# Tuning a minibinder against dihydrofolate reductase

The starting design was a 63-residue, three-helix minibinder modelled against a bacterial dihydrofolate reductase.

Target: MRKVKYTVASSLDNFIARPDGAVDWLLNDGTDYGMAEFFKTIDAVLLGRKTYEFALAHSPKPKQKSKGQKAKGKRTSGTGMKSYVFSRTMKAGTDEDVNIISDNAGEFVGNLKSEAGKDIWLMGGGELAKSLFAENLVDEIGLNIHPILLGTGIQLFPDIGVQIDLELIEYKSHPNGCVQVTYRVKI

Starting design: EDFITRAVKIINKEMRKLGGLTLKHMVKLFFLFMKFLKNPDLTEEELEEEVKKIVEELKKADQ

Computed backbone of the complex, before any changes:
Amino acid sequence: MRKVKYTVASSLDNFIARPDGAVDWLLNDGTDYGMAEFFKTIDAVLLGRKTYEFALAHSPKPKQKSKGQKAKGKRTSGTGMKSYVFSRTMKAGTDEDVNIISDNAGEFVGNLKSEAGKDIWLMGGGELAKSLFAENLVDEIGLNIHPILLGTGIQLFPDIGVQIDLELIEYKSHPNGCVQVTYRVKI
Amino acid sequence: EDFITRAVKIINKEMRKLGGLTLKHMVKLFFLFMKFLKNPDLTEEELEEEVKKIVEELKKADQ
């Protein structure tokens, strides 16, 4: 079964951004947080309409390139990702890799998990994450906990309303004070 | 190093140039990353050029 992974950077006090969406507090100092390895584990991304609207402005087209030096580490057709945007009001666009889903999110994600493929990244937002947690559809929680208290902001776990038991499966600390943890969600 | 690892490094390097990084910036850069992943002939130099354009546009939009 494909795993749904809620993987995100956070403050120690469980925020993912300032109230205005700023993430200026993230430590981007060259530390390898394993993002490339994480992206190799997934082939699907789940997001809500508001999160997707951040991406709608002016996606650049890849330019046709002339034959040149061979790109190191050639990509294969199997490295592509599909995005699933949950909205009852958005119309389907022309991007084949972006799928607008107007159906019940839990039913759709349940079916997606039973299909063949790599794992699934739950990017957010908060209403989608809350819905999937409530239906026991999230399998792993991965956090890059930054050594900061933000005091307020956009919540990492907005009013989930249920107790969810976890098992620690991996952790790593970094010299910059970040602590990465991965929890498995218990049945 | 494979292309995904190099692409992530390119994006992180250019993202450090954004003085006021936001969730909007990260989502836009991630979707740029996805577009480049589906085009297997894209070079690292072409990816870096497009990331620089997006970062510059994001800087102007944040005025």
């Amino acid at each position: 079964m494909r795993k749904v992974k809620y993987t995100v950077a956070s403050s120690l006090d469980n925020f993912i951004a300032r109230p205005d969406g700023a993430v200026d507090w993230l430590l981007n100092d060259g530390t390898d947080y394993g993002m490339a390895e994480f992206f190799k584990t997934i082939d699907a991304v789940l997001l809500g309409r508001k999160t997707y609207e951040f991406a709608l402005a002016h996606s650049p087209k890849p330019k046709q390139k002339s034959k040149g030096q061979k790109a190191k580490g050639k990509r294969t057709s199997g490295t592509g990702m599909k995005s699933y945007v949950f909205s009852r009001t958005m119309k389907a666009g022309t991007d084949e890799d972006v799928n607008i889903i107007s159906d019940n999110a839990g039913e759709f994600v349940g079916n997606l998990k039973s299909e063949a493929g790599k794992d699934i990244w739950l990017m957010g937002g908060g209403e989608l994450a809350k819905s999937l947690f409530a239906e026991n559809l999230v399998d792993e929680i991965g956090l890059n906990i930054h050594p900061i208290l933000l005091g307020t902001g956009i919540q990492l776990f907005p009013d989930i309303g249920v107790q969810i038991d976890l098992e620690l499966i991996e952790y790593k600390s970094h010299p910059n004070g970040c602590v990465q943890v991965t929890y498995r969600v218990k049945i | 190093e494979d292309f995904i690892t190099r692409a992530v490094k390119i994006i992180n390097k250019e993202m450090r140039k954004l003085g006021g990084l936001t969730l909007k910036h990260m989502v836009k850069l991630f979707f740029l990353f996805m577009k480049f992943l589906k085009n297997p002939d894209l070079t690292e130099e072409e990816l870096e050029e497009e990331v620089k354009k997006i970062v510059e546009e994001l800087k102007k939009a944040d005025q």

Binder helix 2 lay across a largely hydrophobic surface, with F30 and F31 reaching several target side chains. Helix 1 rested against target A36, F39 and K40, and the connecting loop made backbone hydrogen bonds with target V23 and D24.

Every structure and outcome here was computed by structure prediction, and none was measured. Each mutant was built on the current lead, initially the starting design, and compared with it.

## L21->F + K24->E

Binder L21 lay against target V23, and binder K24 against target F54. The predictions suggested this pair may make the binder less potent. Both contacts survived, but the backbone bond to target D24 disappeared, as did binder V27's contact with target F54. The larger ring may have unsettled the loop.

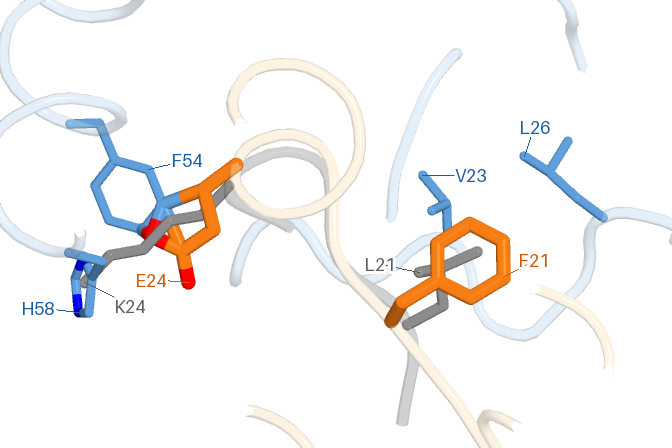
L21->F + K24->E near target V23, L26, F54 and H58, with old side chains gray, new ones orange and target residues blue. Each close-up shows one of several predicted models, with close polar atoms joined by dashes; the description keeps to bonds found in a majority of the models.

## F3->V + L21->D + L37->M + P40->N

Binder F3 leaned on target R75, which L37 and P40 only grazed, while L21 covered target V23. The modelled complex was greatly destabilized. No reliable pose emerged, though a charge beside that valine is one plausible cause.

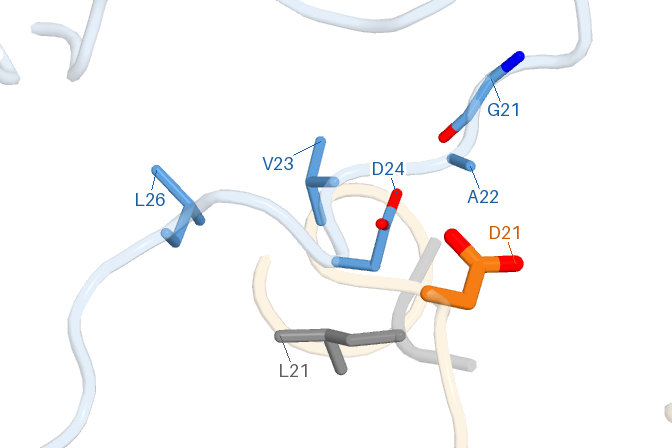
L21->D, overlaid on the earlier pose, near target V23 and D24.

## F3->V + V8->M

Binder F3 touched target R75, and V8 sat against target A36 and F39. These substitutions loosened the predicted hold. M8 additionally reached target M35, but V3 found no lasting partner, so losing the ring may have outweighed the gain.

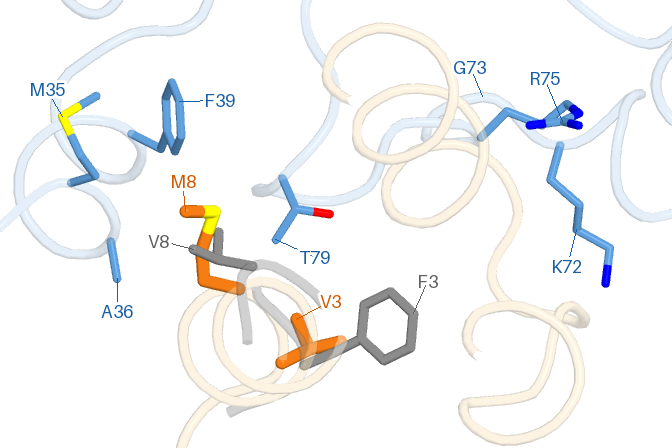
F3->V + V8->M near target M35, A36, F39 and R75.

## R6->E + L21->F + M34->E + L42->K

Binder R6 had no steady partner, L21 and M34 touched target V23 and M81 respectively, and L42 skimmed target P62, K65 and R75. Predicted engagement waned. The pose shifted: E34 hydrogen-bonded to target S83 and F21 reached target L26, but binder V27 lost target F54 and binder F31 lost S83. The new bonds apparently did not repay that disruption.

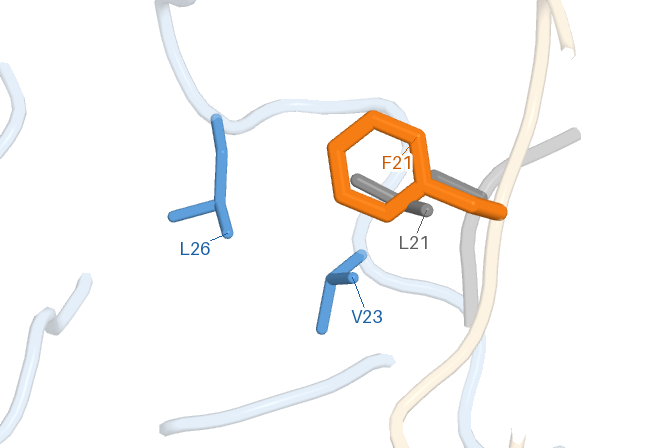
L21->F beside target V23 and L26.

## V8->S + N12->D + R16->Y + K24->R

Binder V8 met target A36 and F39, N12 and R16 lay by target N28, and K24 touched target F54. Together, the changes sharply weakened the predicted interaction. The mutant had no dependable placement. Serine may have been too small and polar for V8's patch, but nothing isolated it.

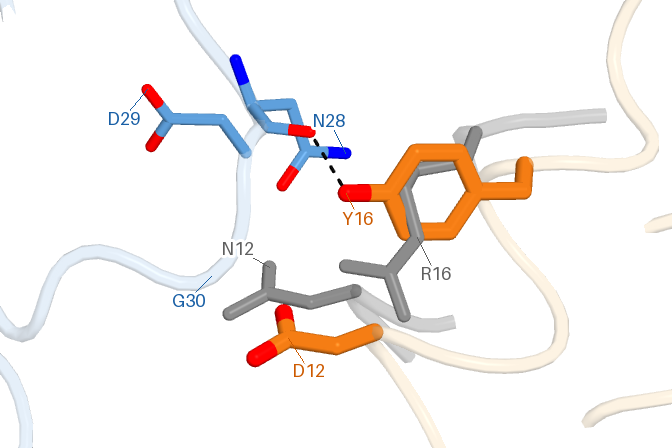
R16->Y + N12->D near target N28, D29 and G30.

## R16->I + K24->E

Binder R16 rested on target N28, and K24 on target F54. This mutant was expected to be less potent. Both contacts persisted, leaving the drop unexplained, although removing two positive charges may have mattered near the target's acidic D24 and D29.

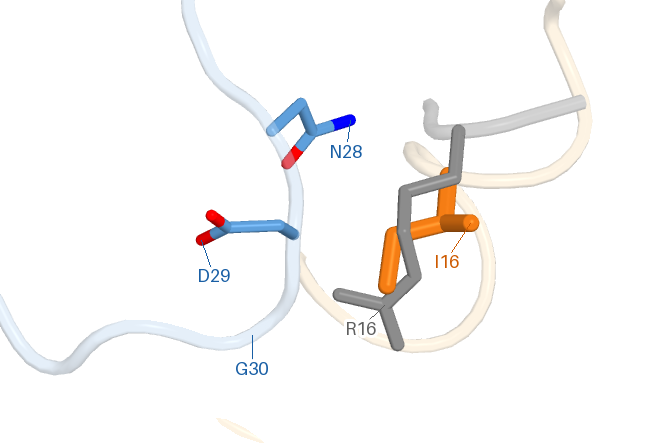
R16->I beside target N28, D29 and G30.

## F3->V + R16->V + K24->Y + K28->R

Binder F3 touched target R75, R16 touched target N28, and both lysines flanked target F54. The computed complex became less stable. V16 and Y24 kept their partners, but V3 lost its own and R28 merely brushed target A55, H58 and S59. Thinner packing may account for the result.

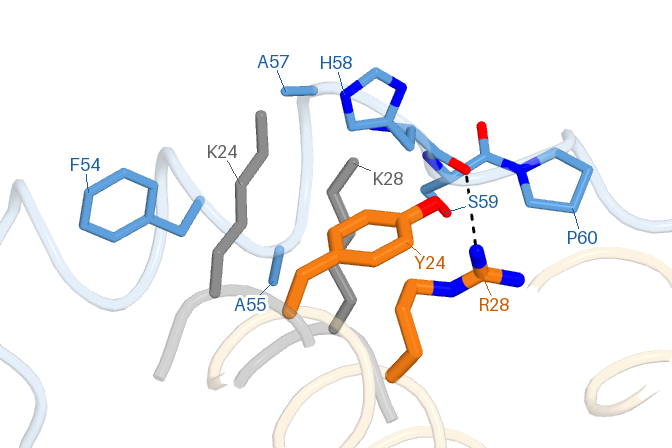
K28->R + K24->Y near target F54, A55, H58 and S59.

## L18->I + K53->E

Binder L18 made no consistent target contact, while K53, on helix 3, sat near target K63. The predicted hold tightened, and this mutant became the current lead. Neither new residue had a steady partner, so the likeliest benefit was relief of repulsion between the lysines, although I18 was never tested separately.

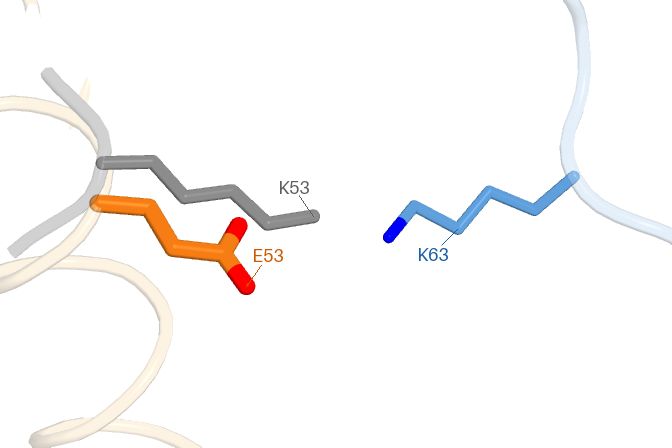
K53->E near target K63.

## F31->D + F33->L

Binder F31 nestled among target L47, Y52, A55 and S83, and F33 met target F39. Modelled engagement fell steeply. L33 still touched F39, but D31 only grazed target S59. A short, charged side chain probably could not fill the hydrophobic space left by the ring.

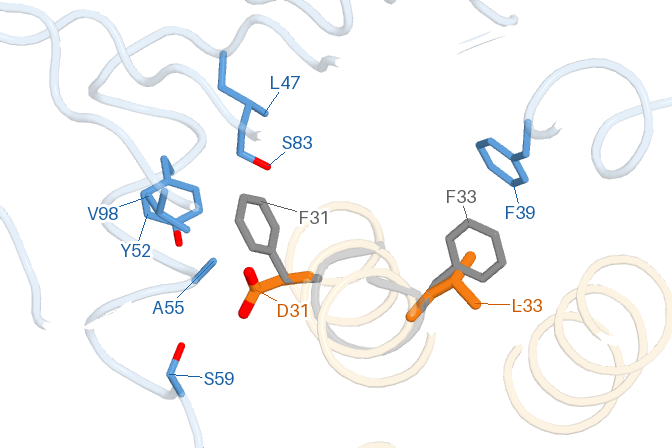
F31->D + F33->L near target F39, L47, Y52, A55 and S59.

## M15->F + L23->H + K28->R + L37->F

In the current lead, binder L23 contacted target A17, V23 and F54, and L37 contacted target M81. Binder M15 and K28 lightly touched target N28 and the F54 region, respectively. The predicted interaction weakened drastically. Without a trustworthy pose, crowding by the new rings remained only a guess.

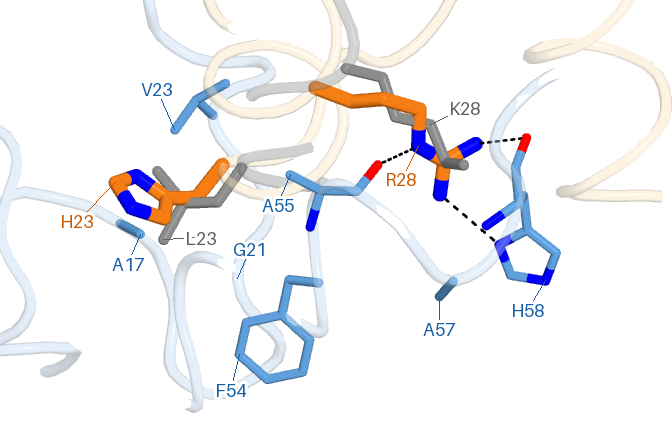
L23->H + K28->R near target A17, V23 and F54.

## K24->R + F33->L

Binder K24 lay on target F54, and F33 on target F39. The modelling suggested lower potency for this pair. Both partners were retained, so the contacts offered no clear explanation. Leucine may simply cover F39 less well than another aromatic ring.

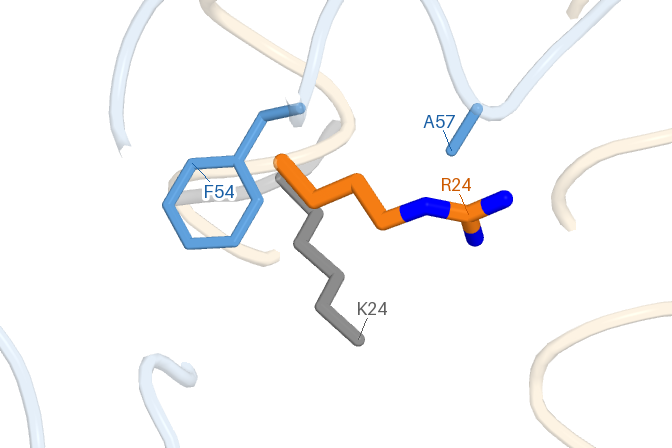
K24->R beside target F54 and A57.

## D2->N + L23->F

Binder D2 formed a salt bridge with target K40, while L23 fitted among target A17, V23 and F54. The predicted complex was strongly destabilized. Neutral N2 lost the bridge, F23 traded those side-chain contacts for target T51, and binder V27 moved off target F54. Lost attraction and an ill-fitting ring could both have contributed.

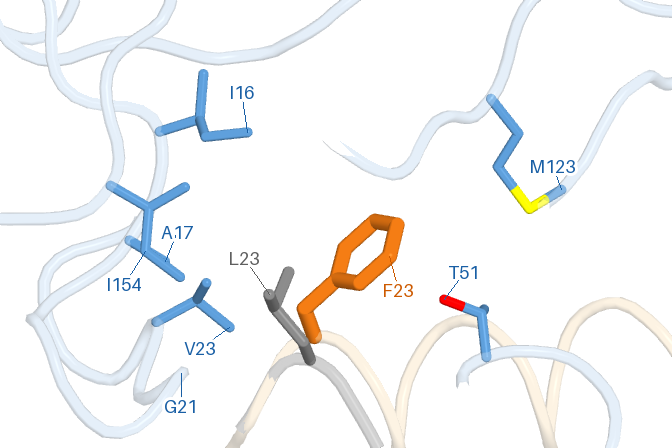
L23->F near target A17, V23, T51 and M123.

## F30->E + F31->L

Binder F30 contacted target F39, V45, M81, W121 and M123, and F31 contacted target L47, Y52, A55 and S83. The computed hold became much looser. E30 retained only W121, and L31 scarcely reached S83. This broad hydrophobic surface seemed to need large nonpolar partners.

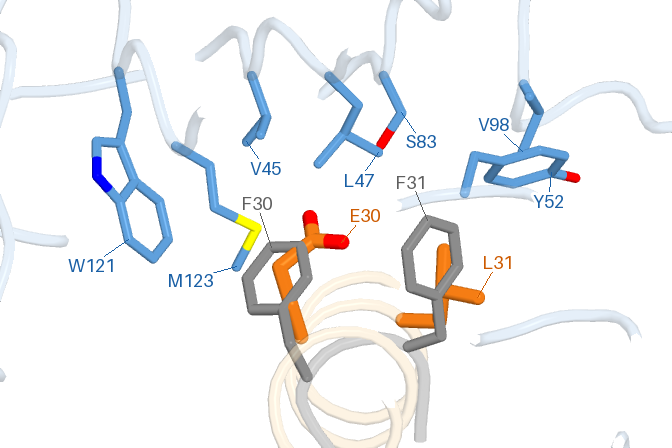
F30->E + F31->L near target V45, L47, Y52, W121 and M123.

## L21->F + F33->Y

Binder L21 sat on target V23, and F33 on target F39. Predicted engagement dropped sharply. Both new rings kept those partners, but the backbone bond to target D24 vanished, along with binder V27's contact with target F54. The first mutant suffered those losses too, so tyrosine's hydroxyl in a nonpolar spot may have added to the cost.

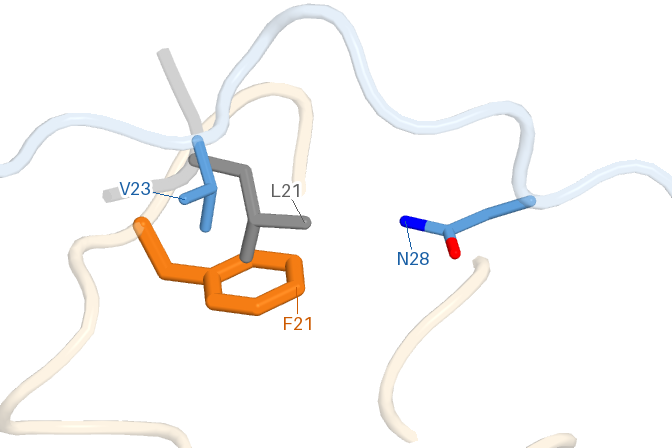
L21->F near target V23 and N28.

## I4->T + L23->R

Binder I4 touched target A36 and K40, and L23 touched target A17, V23 and F54. The pair weakened the modelled interaction. T4 kept its contacts, while R23 reached target I16 and hydrogen-bonded to the target M123 backbone. However, both R23 and binder V27 lost target F54, suggesting that the long side chain nudged helix 2 aside.

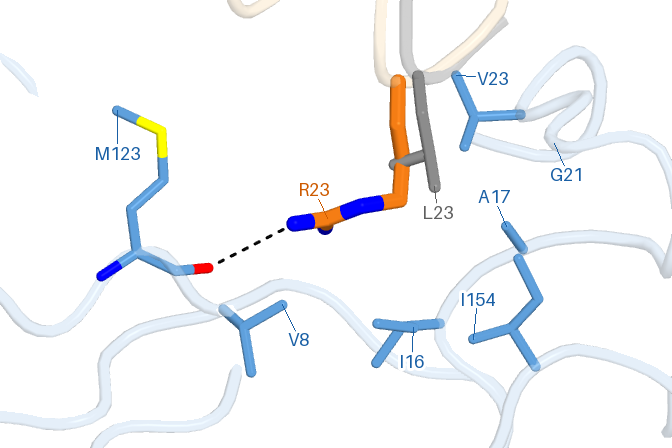
L23->R near target I16, A17 and M123.

## F33->E + L37->F

Binder F33 met target F39, and L37 met target M81. This mutant was predicted to be far less potent. Both new residues touched F39, but binder L23 and V27 lost target F54, and V27 also lost target A55. A charge against the ring, extra bulk, or both may have displaced helix 2.

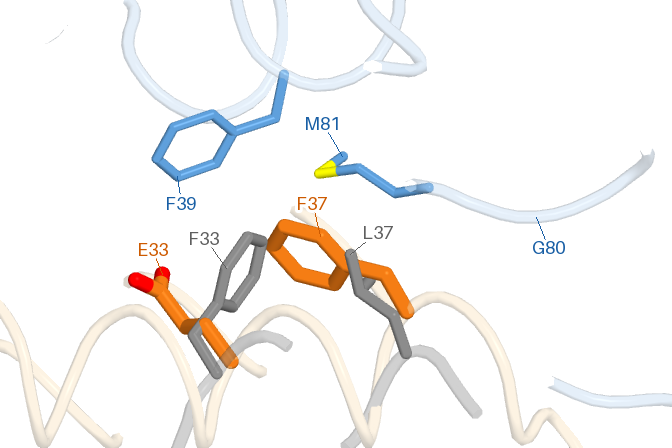
F33->E + L37->F near target F39, G80 and M81.

## N12->L + I54->F

Binder N12 made a backbone hydrogen bond with target N28, while binder I54 had no steady partner. The modelled complex gained stability, making this the current lead. L12 settled against target G30, D32 and M35, and the binder's new F54 reached target P60. Either could have helped by extending nonpolar packing at the interface's edges.

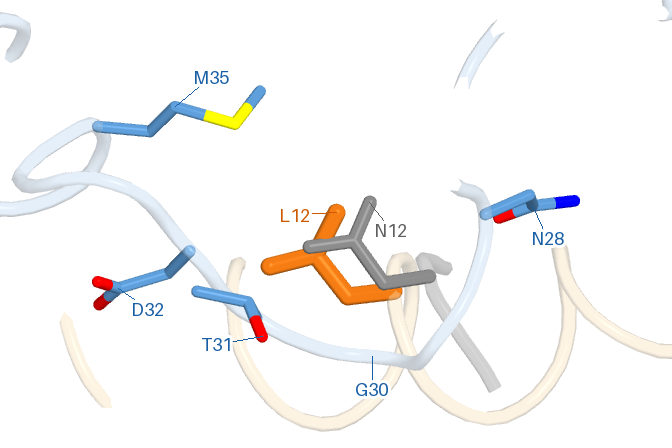
N12->L near target N28, G30, D32 and M35.

## L23->Q + M26->L + M34->K + E49->K

Binder L23 contacted target A17, G21, V23 and F54. Binder M26 grazed target V23 and L26, M34 touched target M81, and E49 had no lasting partner. The predicted hold grew tighter, and all four substitutions were carried forward.

Q23 kept A17, F54 and its backbone bond to G21, while binder L26 now rested on V23. K34 still touched M81 and added hydrogen bonds to target S83 and the backbones of target M81 and D97. K49 remained unpartnered. Lysine's nonpolar stem and charged tip plausibly suited this mixed surface, but no substitution could be credited alone.

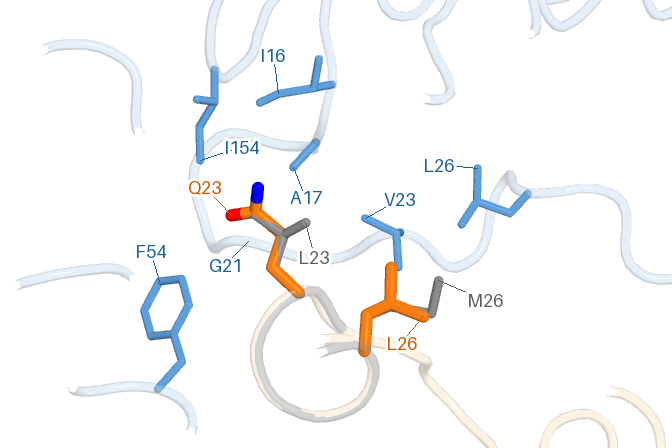
L23->Q + M26->L near target A17, G21, V23 and F54.

## What this target wants

The best design ranked far above the start in the predictions. It carried N12->L + L18->I + L23->Q + M26->L + M34->K + E49->K + K53->E + I54->F.

Final design: EDFITRAVKIILKEMRKIGGLTQKHLVKLFFLFKKFLKNPDLTEEELEKEVKEFVEELKKADQ

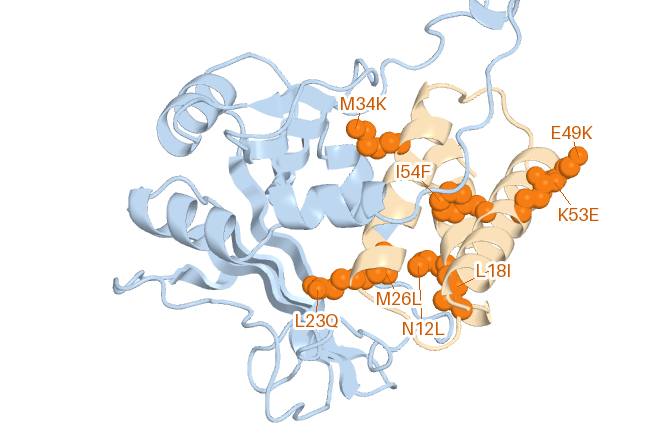
The final complex, with the target pale blue, the binder pale orange and changed side chains as orange spheres.

The predictions favored an aromatic center on helix 2: binder F30 against target V45, W121 and M123, F31 against target L47 and Y52, and F33 against target F39. Mutants placing acids or leucine there all fared worse, though always with another substitution present.

Around that center, they favored keeping binder L21 and its backbone bonds, V8 on target A36 and F39, and V27 on target F54, a contact many weaker mutants lost. Binder position 23 accommodated leucine or glutamine, whereas mutants with rings or arginine there fell behind. Changing binder K24, R16 or L37 never accompanied an improvement.

At the edges, the predictions favored nonpolar binder L12 and F54 beside target M35 and P60, and a long, hydrogen-bonding K34 between target M81 and D97. They also favored complementary charges: binder D2 with target K40, K38 with target E96 and D97, and E50 with target K63, with no lysine at binder position 53 to oppose it.